Side-chain replacements in a nanobody against a bacterial SH3 domain-containing protein

The target was an SH3 domain-containing protein from Ruthenibacterium lactatiformans.

Target sequence: MNTVTIGIVTDCLSLSIREEPDSDGKVIGTVDALSELMIDEGASNEDFYKVCTEAGVEGFCSKRYVAVRPKG

Starting nanobody, numbered sequentially along the chain: EVQLVESGGGLVQPGGSLRLSCAASGRTFSNYMMGWFRQAPGKGRELVASIGRSGTFTYYPDSVEGRFTISRDNAKRMVYLQMNSLRAEDTAVYYCAAGRFLRGEFVADYWGQGTQVTVSS

Computed backbone of the complex, before any changes:
């Protein structure tokens, strides 16, 4: 069973990756526009995706700035 | 530098199961995504499973999804591939790889020597 969907950072110059899935969560990393992210939609909430960055940082980022590539 | 050694390959009947193991050496094992690739005679290597650093973010191509399961044990520096419902087309040399997620893909930095899996009546 695949748990990964791919997303791309859009509509910002950089996007904060947070320890918690809310806007007050501690920032633990950032990614630049057009970076690709692994997304676990099952661990995501209404407003935040659970993600893993190319640097291996696992955390949460706002869905507003992520375009999800449909798998089919 | 990471060294990878695969084991658990062999001969199995169609519909059977095998579990492959990959032992890693190196102090930074937990910093890598891990994956399994396979290469049939006359073909290129293809990714059959990958897994993120913490054991999450698993990926499988359609050809093996639902039949293969990757897992890892960071404390033991082990990666596993459980292969169920094996078919003749799964016959290949299976390689463990350590790498990174880059541009939407698993990119291998280190490879094992491979273990042969043969599915035959």
């Amino acid at each position: 069973m695949n748990t990964v969907t791919i997303g791309i950072v859009t509509d910002c110059l950089s996007l904060s990756i947070r320890e918690e899935p809310d806007s007050d969560g501690k920032v633990i990393g950032t990614v630049d526009a057009l970076s690709e992210l692994m997304i676990d939609e099952g661990a995501s909430n209404e407003d935040f995706y659970k993600v893993c960055t190319e640097a291996g940082v696992e955390g949460f980022c706002s869905k507003r700035y992520v375009a999800v590539r449909p798998k089919g | 530098e990471v060294q990878l050694v695969e084991s658990g390959g062999g001969l199995v009947q169609p519909g059977g199961s095998l579990r492959l193991s990959c032992a890693a050496s190196g102090r930074t094992f937990s910093n890598y995504m891990m994956g399994w690739f396979r290469q049939a005679p006359g073909k290129g290597r293809e990714l059959v499973a990958s897994i993120g650093r913490s054991g999450t973010f698993t990926y499988y191509p359609d050809s093996v999804e639902g039949r293969f399961t990757i897992s890892r044990d960071n404390a033991k520096r082990m990666v596993y591939l459980q292969m169920n419902s094996l078919r003749a087309e799964d016959t290949a040399v299976y390689y463990c790889a350590a790498g990174r997620f880059l541009r939407g893909e698993f990119v291998a930095d280190y490879w094992g020597q491979g273990t042969q899996v043969t599915v035959s009546s």

All structures and effects on binding described here were computed predictions, not measurements.

The first trial, Ser54Glu in the binder's CDR2, gave a better predicted binder. Serine had hydrogen-bonded to target Glu58, whereas glutamate lay against that residue and made a backbone hydrogen bond to it. The pose shifted: binder Gly55 and Thr56 gained backbone bonds to target Glu58, and Thr56 also bonded to target Lys50, while contacts from binder Arg53 to target Gly56 and from binder Thr58 to target Met1 disappeared. The new network probably outweighed the cost of bringing two negative charges together. This design became the incumbent, the basis for further replacements.

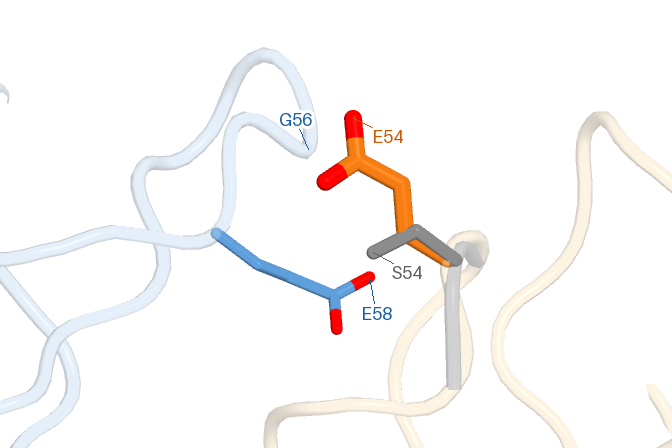
Ser54Glu near target Gly56 and Glu58, with the old binder laid onto the new pose, the old side chain gray, the new one orange and target residues blue. Throughout, dashed lines are the polar contacts of just the one model drawn; the text goes by what most predictions agree on, which may be fewer bonds.

Ser50Leu + Phe101Pro was computed to be strongly favorable and became the incumbent. In CDR2, Leu50 brushed target Val4, where serine had made no steady contact. In CDR3, Phe101 had rested on target Val4 and Met38, and proline rested on target Met38 and Glu54. Binder Phe57 left target Val4, but Met33 reached target Cys52, and binder Thr58 and Arg103 gained backbone hydrogen bonds to target Asp40 and Glu54, respectively. Proline may have helped shape the loop, although neither replacement was tested alone.

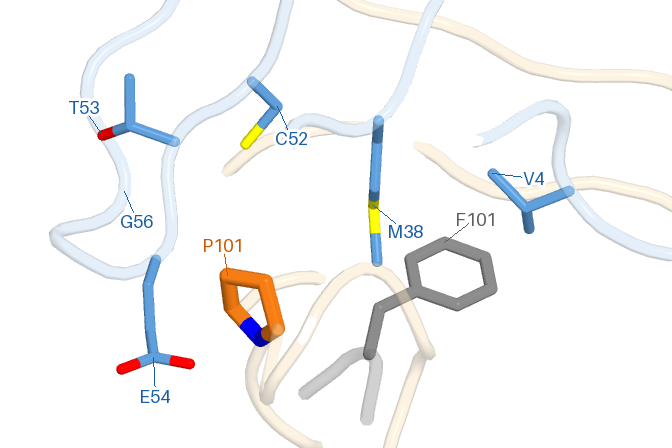
Phe101Pro with target Val4, Met38, Cys52 and Glu54.

Glu54Arg left predicted binding about the same, and the incumbent stayed. Like glutamate, arginine lay against target Glu58 and made a backbone hydrogen bond to it, while binder Arg53 added a bond to the backbone of target Ala55. Tolerance of a charge reversal suggested that the backbone contact mattered more here than charge.

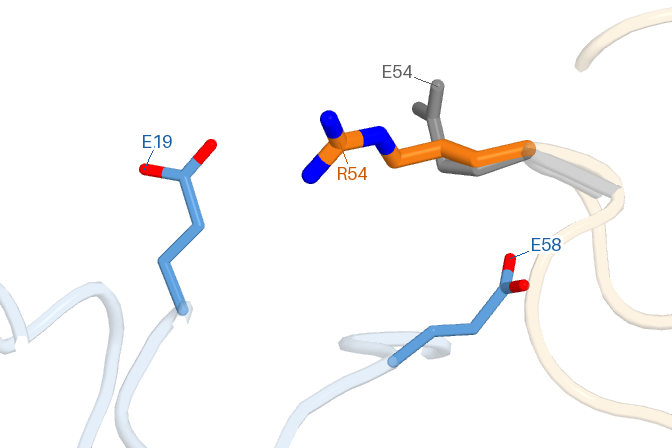
Glu54Arg with target Glu19 and Glu58.

With Phe57Leu in CDR2, the design was a far poorer predicted binder. The phenylalanine had nestled among target Met38, Ile39, Asp40, Lys50, Val51, Cys52 and Glu58, and the leucine variant could not be placed reliably on the target. Leucine is also hydrophobic, but it probably could not stand in for a broad, flat ring across these strands.

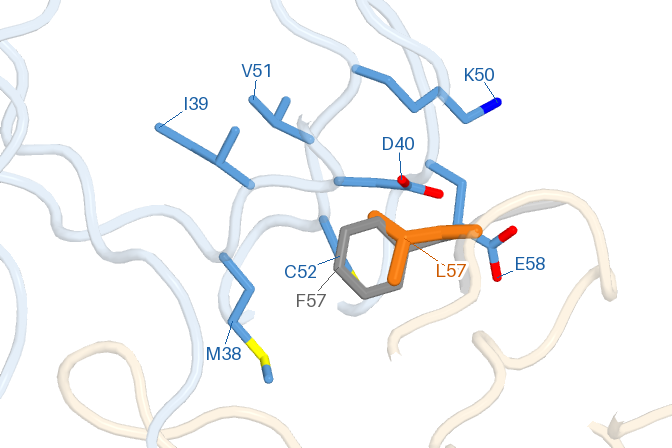
Phe57Leu with target Met38, Ile39, Asp40, Lys50, Val51, Cys52 and Glu58.

Arg53Lys in CDR2 was computed to be roughly neutral and was not kept. Lysine preserved the backbone hydrogen bond to target Glu58, leaned on target Gly56 and bonded to the backbone of target Ala55. One long, positive side chain apparently served as well as the other, despite the added contacts.

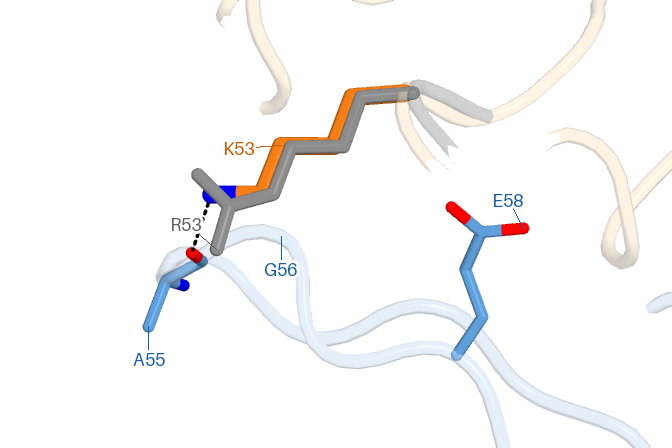
Arg53Lys with target Ala55, Gly56 and Glu58.

The next trial, Tyr59Lys at the end of CDR2, produced a poorer predicted binder. Tyrosine had covered target Thr3 and Val4 and hydrogen-bonded to the Thr3 backbone, and lysine retained only the Val4 contact. Binder Met33 also lost target Cys52. New contacts from binder Arg53 and Arg103 did not appear to make up for these losses.

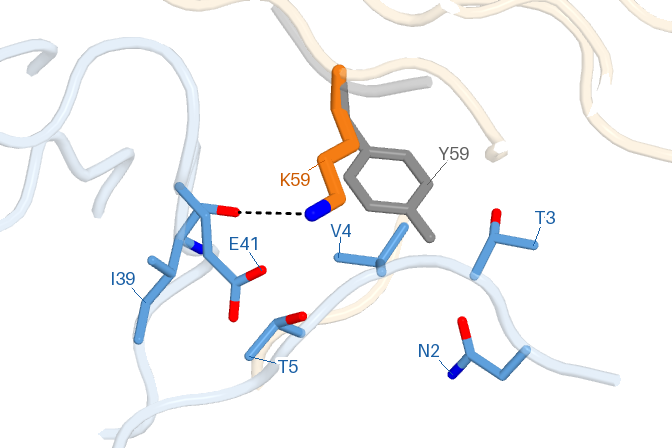
Tyr59Lys with target Asn2, Thr3, Val4 and Thr5.

Arg53Glu was computed to be unfavorable. The backbone hydrogen bond to target Glu58 survived, so the contacts did not explain the result. Since lysine had been tolerated, one possibility was that a negative charge was poorly suited to the neighborhood of that acidic target residue.

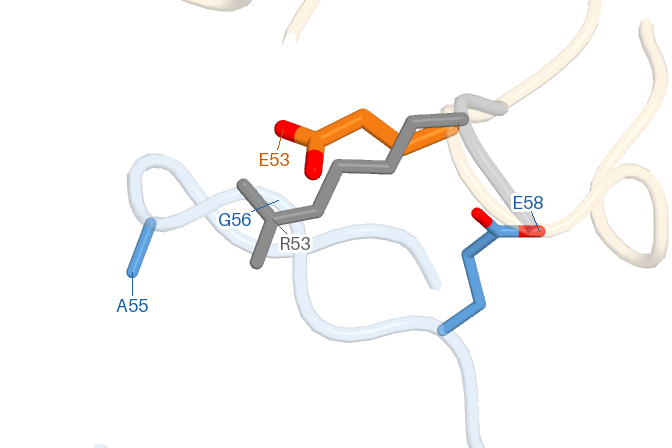
Arg53Glu with target Ala55, Gly56 and Glu58.

In CDR3, Gly104Asp + Glu105Asp made a much poorer predicted binder. Gly104 had only skimmed the target, whereas Asp104 met target Ile6, made a backbone hydrogen bond to target Glu36 and formed a salt bridge with target Arg69. Binder position 105 made only light contact before and after. Binder Thr58 added a bond to target Asp40, but Arg103 lost its backbone bond to target Glu54. A new salt bridge was thus no guarantee of improvement, perhaps because the pair disturbed the loop.

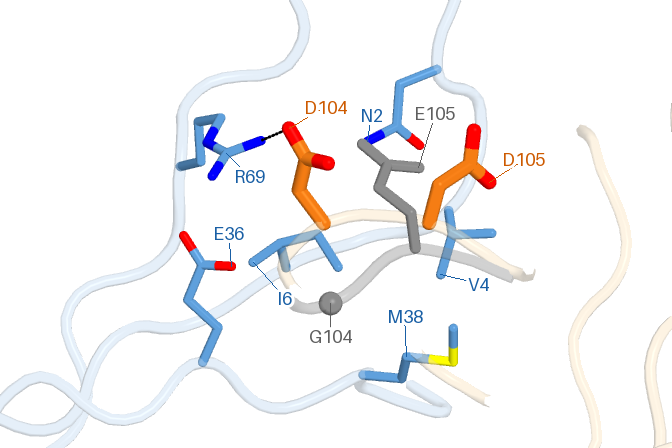
Gly104Asp + Glu105Asp with target Ile6, Glu36, Met38 and Arg69.

Thr56Asn + Arg103Tyr was computed to be strongly unfavorable. The Thr56 side chain had hydrogen-bonded to target Lys50 and Glu58, while asparagine rested on Glu58 and left only backbone bonds to the two. Tyr103 kept the backbone bond that arginine had made to target Glu54. The visible loss was therefore at binder position 56, though the trial could not separate the replacements.

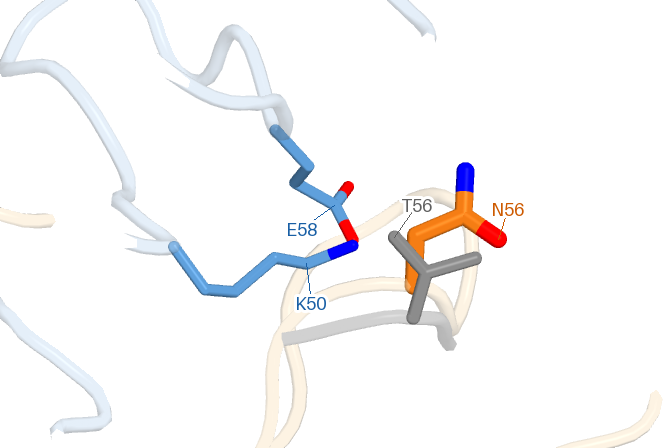
Thr56Asn with target Lys50 and Glu58.

Combining Gly52Val + Gly104Asn yielded a far poorer predicted binder. Gly52 in CDR2 had grazed target Glu58, and Gly104 had grazed target Val4, Ile6, Glu36 and Met38. No dependable model of the new complex emerged. Glycine fits tight spaces and allows unusual backbone angles, and either position might have needed those properties.

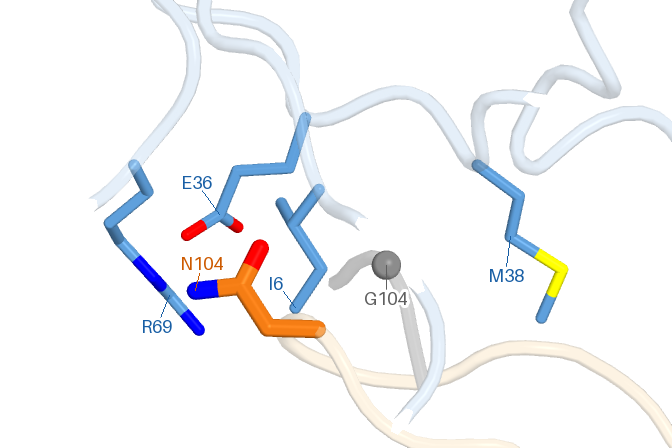
Gly104Asn, with the variant laid onto the earlier design's pose, near target Ile6, Glu36, Met38 and Arg69.

Thr58His in CDR2 was computed to be favorable and was carried forward in the new incumbent. Threonine and histidine both made a backbone hydrogen bond to target Asp40, so the contacts offered no explanation for the gain.

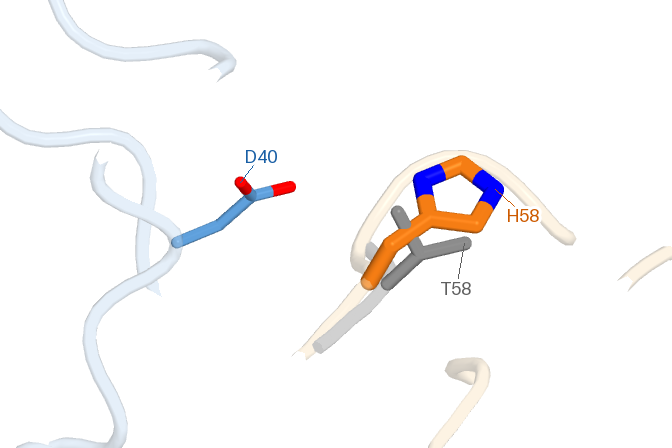
Thr58His with target Asp40.

Against this incumbent, Phe106Leu in CDR3 gave a poorer predicted binder. Phenylalanine had lightly touched target Met38, whereas leucine found no lasting contact, and binder Pro101 came away from target Thr53. The ring may have helped position the loop despite contributing little directly.

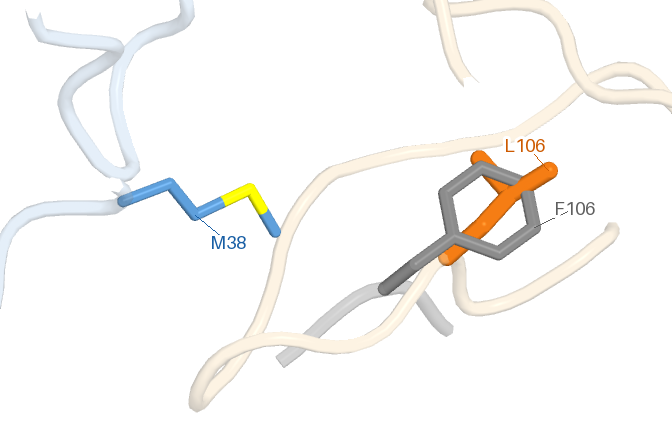
Phe106Leu with target Met38.

The computed effect of Leu50Asn + Thr56Tyr was strongly unfavorable. Leu50 by now sat against target Met38, which the polar asparagine scarcely reached. Tyr56 lay on target Glu58 and kept a backbone bond, but lost threonine's side-chain bonds to target Lys50 and Glu58. Binder Glu54 also stopped packing against target Glu58. Both the hydrophobic and the polar losses could have contributed.

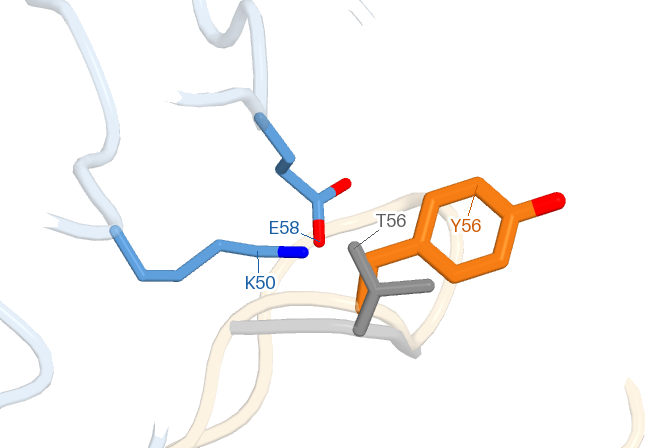
Thr56Tyr with target Lys50 and Glu58.

Thr56Val alone produced a far poorer predicted binder. Valine closely matches threonine in shape but has a methyl in place of the hydroxyl. It allowed backbone bonds to target Lys50 and Glu58, but its side chain could bond to neither. Binder Glu54 lost its packing and Gly55 its backbone bond with target Glu58, and binder His58 lost its bond to target Asp40. The hydroxyl therefore seemed to hold this stretch of CDR2 in place, at a reach that asparagine and tyrosine had not reproduced.

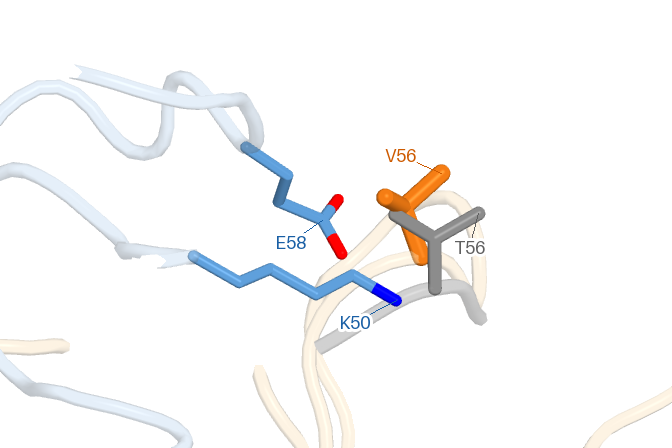
Thr56Val with target Lys50 and Glu58.

Leu50Asn + Arg53Ser was computed to be unfavorable. Asn50 made only glancing contact with target Val4 and Met38, and binder Pro101 also lost its hold on that methionine. Ser53 kept the backbone bond to target Glu58 but lacked the contact that the incumbent's arginine made with target Gly56. Looser packing was a plausible cause, although neither replacement could be singled out.

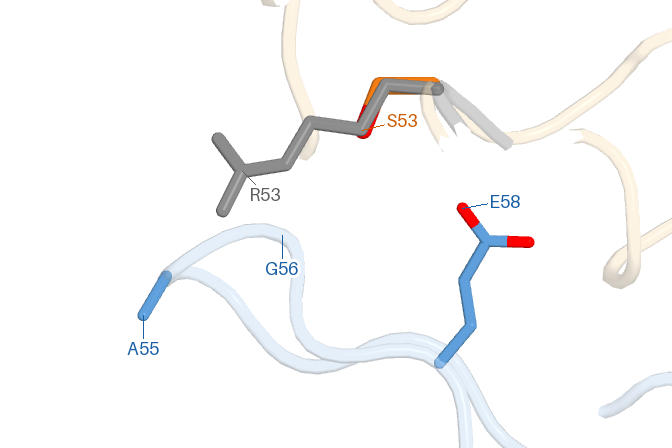
Arg53Ser with target Ala55, Gly56 and Glu58.

With Gly52Leu, the design was a much poorer predicted binder. Glycine had only just touched target Glu58, and the variant had no convincing bound arrangement. This single replacement suggested that the position had little room for a side chain, consistent with the earlier pair containing valine there.

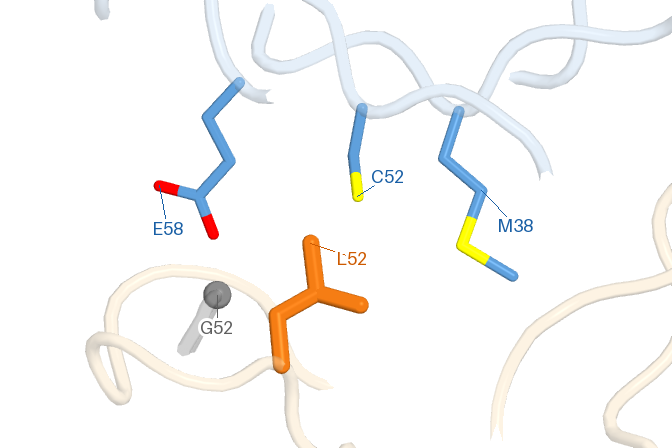
Gly52Leu with target Met38, Cys52 and Glu58.

Gly104Lys was computed to be highly unfavorable. In place of glycine's faint contacts, lysine pressed on target Ile6 and brought its positive charge near target Arg69. Binder Pro101 lost target Thr53, and binder Arg103 lost its backbone bond to target Glu54. Repulsion may have contributed, but the pair containing Asp104 had lost the same bond, pointing to a need for glycine's size or flexibility.

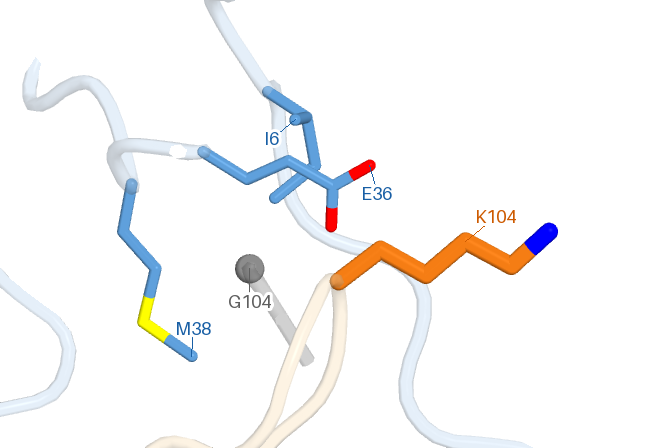
Gly104Lys with target Ile6, Glu36 and Met38.

Gly52Arg + Leu102Val gave a far poorer predicted binder. The original residues had brushed target Glu58 and Glu54, respectively, and the new complex could not be modelled with confidence. The result matched the other variants lacking binder Gly52, leaving the effect of Val102 unknown.

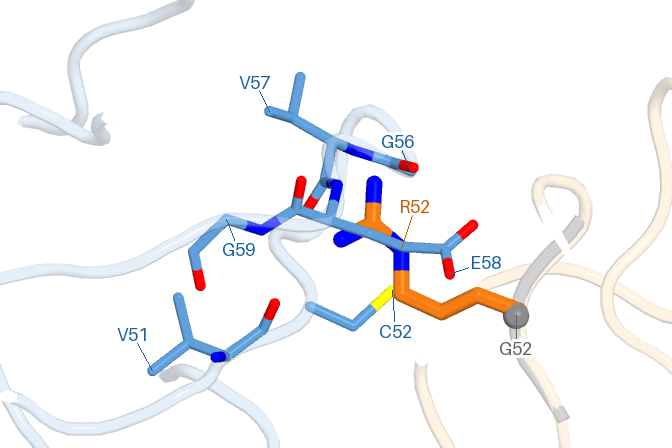
Gly52Arg, with the variant laid onto the earlier design's pose, near target Val51, Cys52, Gly56 and Glu58.

Leu102Phe + Phe106Leu left predicted binding essentially unchanged and was not adopted. Phe102 settled against target Glu54, which leucine had hardly reached, while binder position 106 stayed in slight contact with target Met38. Binder framework residue Leu47 gained contacts with target Asn2, and binder Gly104 formed a backbone-to-backbone bond with target Val4. In exchange, binder Tyr59 lost its bond to target Thr3, and Pro101 left target Thr53. Because Phe106Leu alone had been unfavorable, Phe102 appeared to compensate for it.

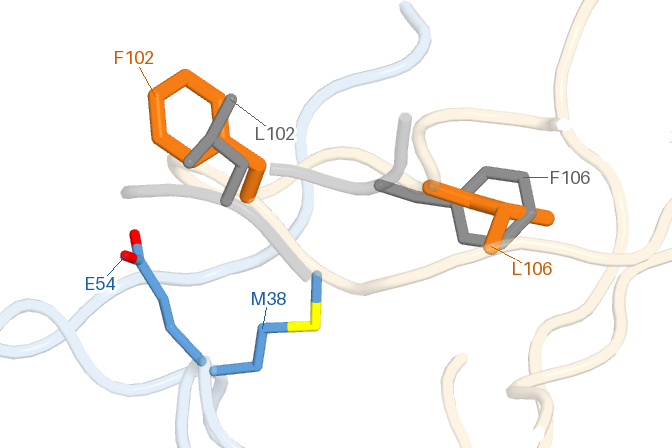
Leu102Phe + Phe106Leu with target Met38 and Glu54.

The best design overall carried Ser50Leu + Ser54Glu + Thr58His + Phe101Pro. It was a far better predicted binder than the starting nanobody, and its interface was modelled with confidence.

Final sequence: EVQLVESGGGLVQPGGSLRLSCAASGRTFSNYMMGWFRQAPGKGRELVALIGREGTFHYYPDSVEGRFTISRDNAKRMVYLQMNSLRAEDTAVYYCAAGRPLRGEFVADYWGQGTQVTVSS

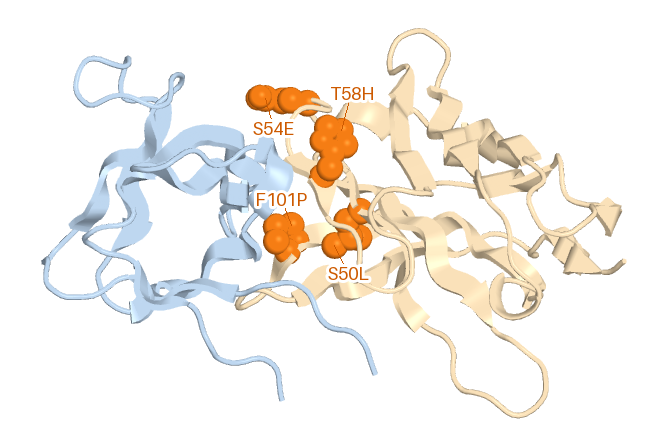
The whole final complex, with the target pale blue, the binder pale orange and the side chains that differ from the start shown as orange spheres.

The predictions favored an interface carried mainly by CDR2. Binder residues 53 to 57 made backbone hydrogen bonds to target Glu58, the short hydroxyl-bearing side chain of Thr56 linked target Lys50 and Glu58, and the aromatic Phe57 spanned the target's strands. Binder Tyr59 covered target Thr3 and Val4 better than lysine did. Binder position 53 suited arginine or lysine, position 54 accepted a long side chain of either charge, and position 58 did better with histidine than threonine, for unclear reasons. Around target Met38, the favored design placed nonpolar side chains: Met33, the jointly introduced Leu50 and Pro101, and Phe106 at the edge.

The predictions argued against replacing binder Gly52 or Gly104, removing the Thr56 hydroxyl or the Phe57 ring, putting an acid at position 53, or shrinking Phe106 without compensation. They favored preserving the CDR2 hydrogen-bond network and the fit of CDR3 over adding charged contacts.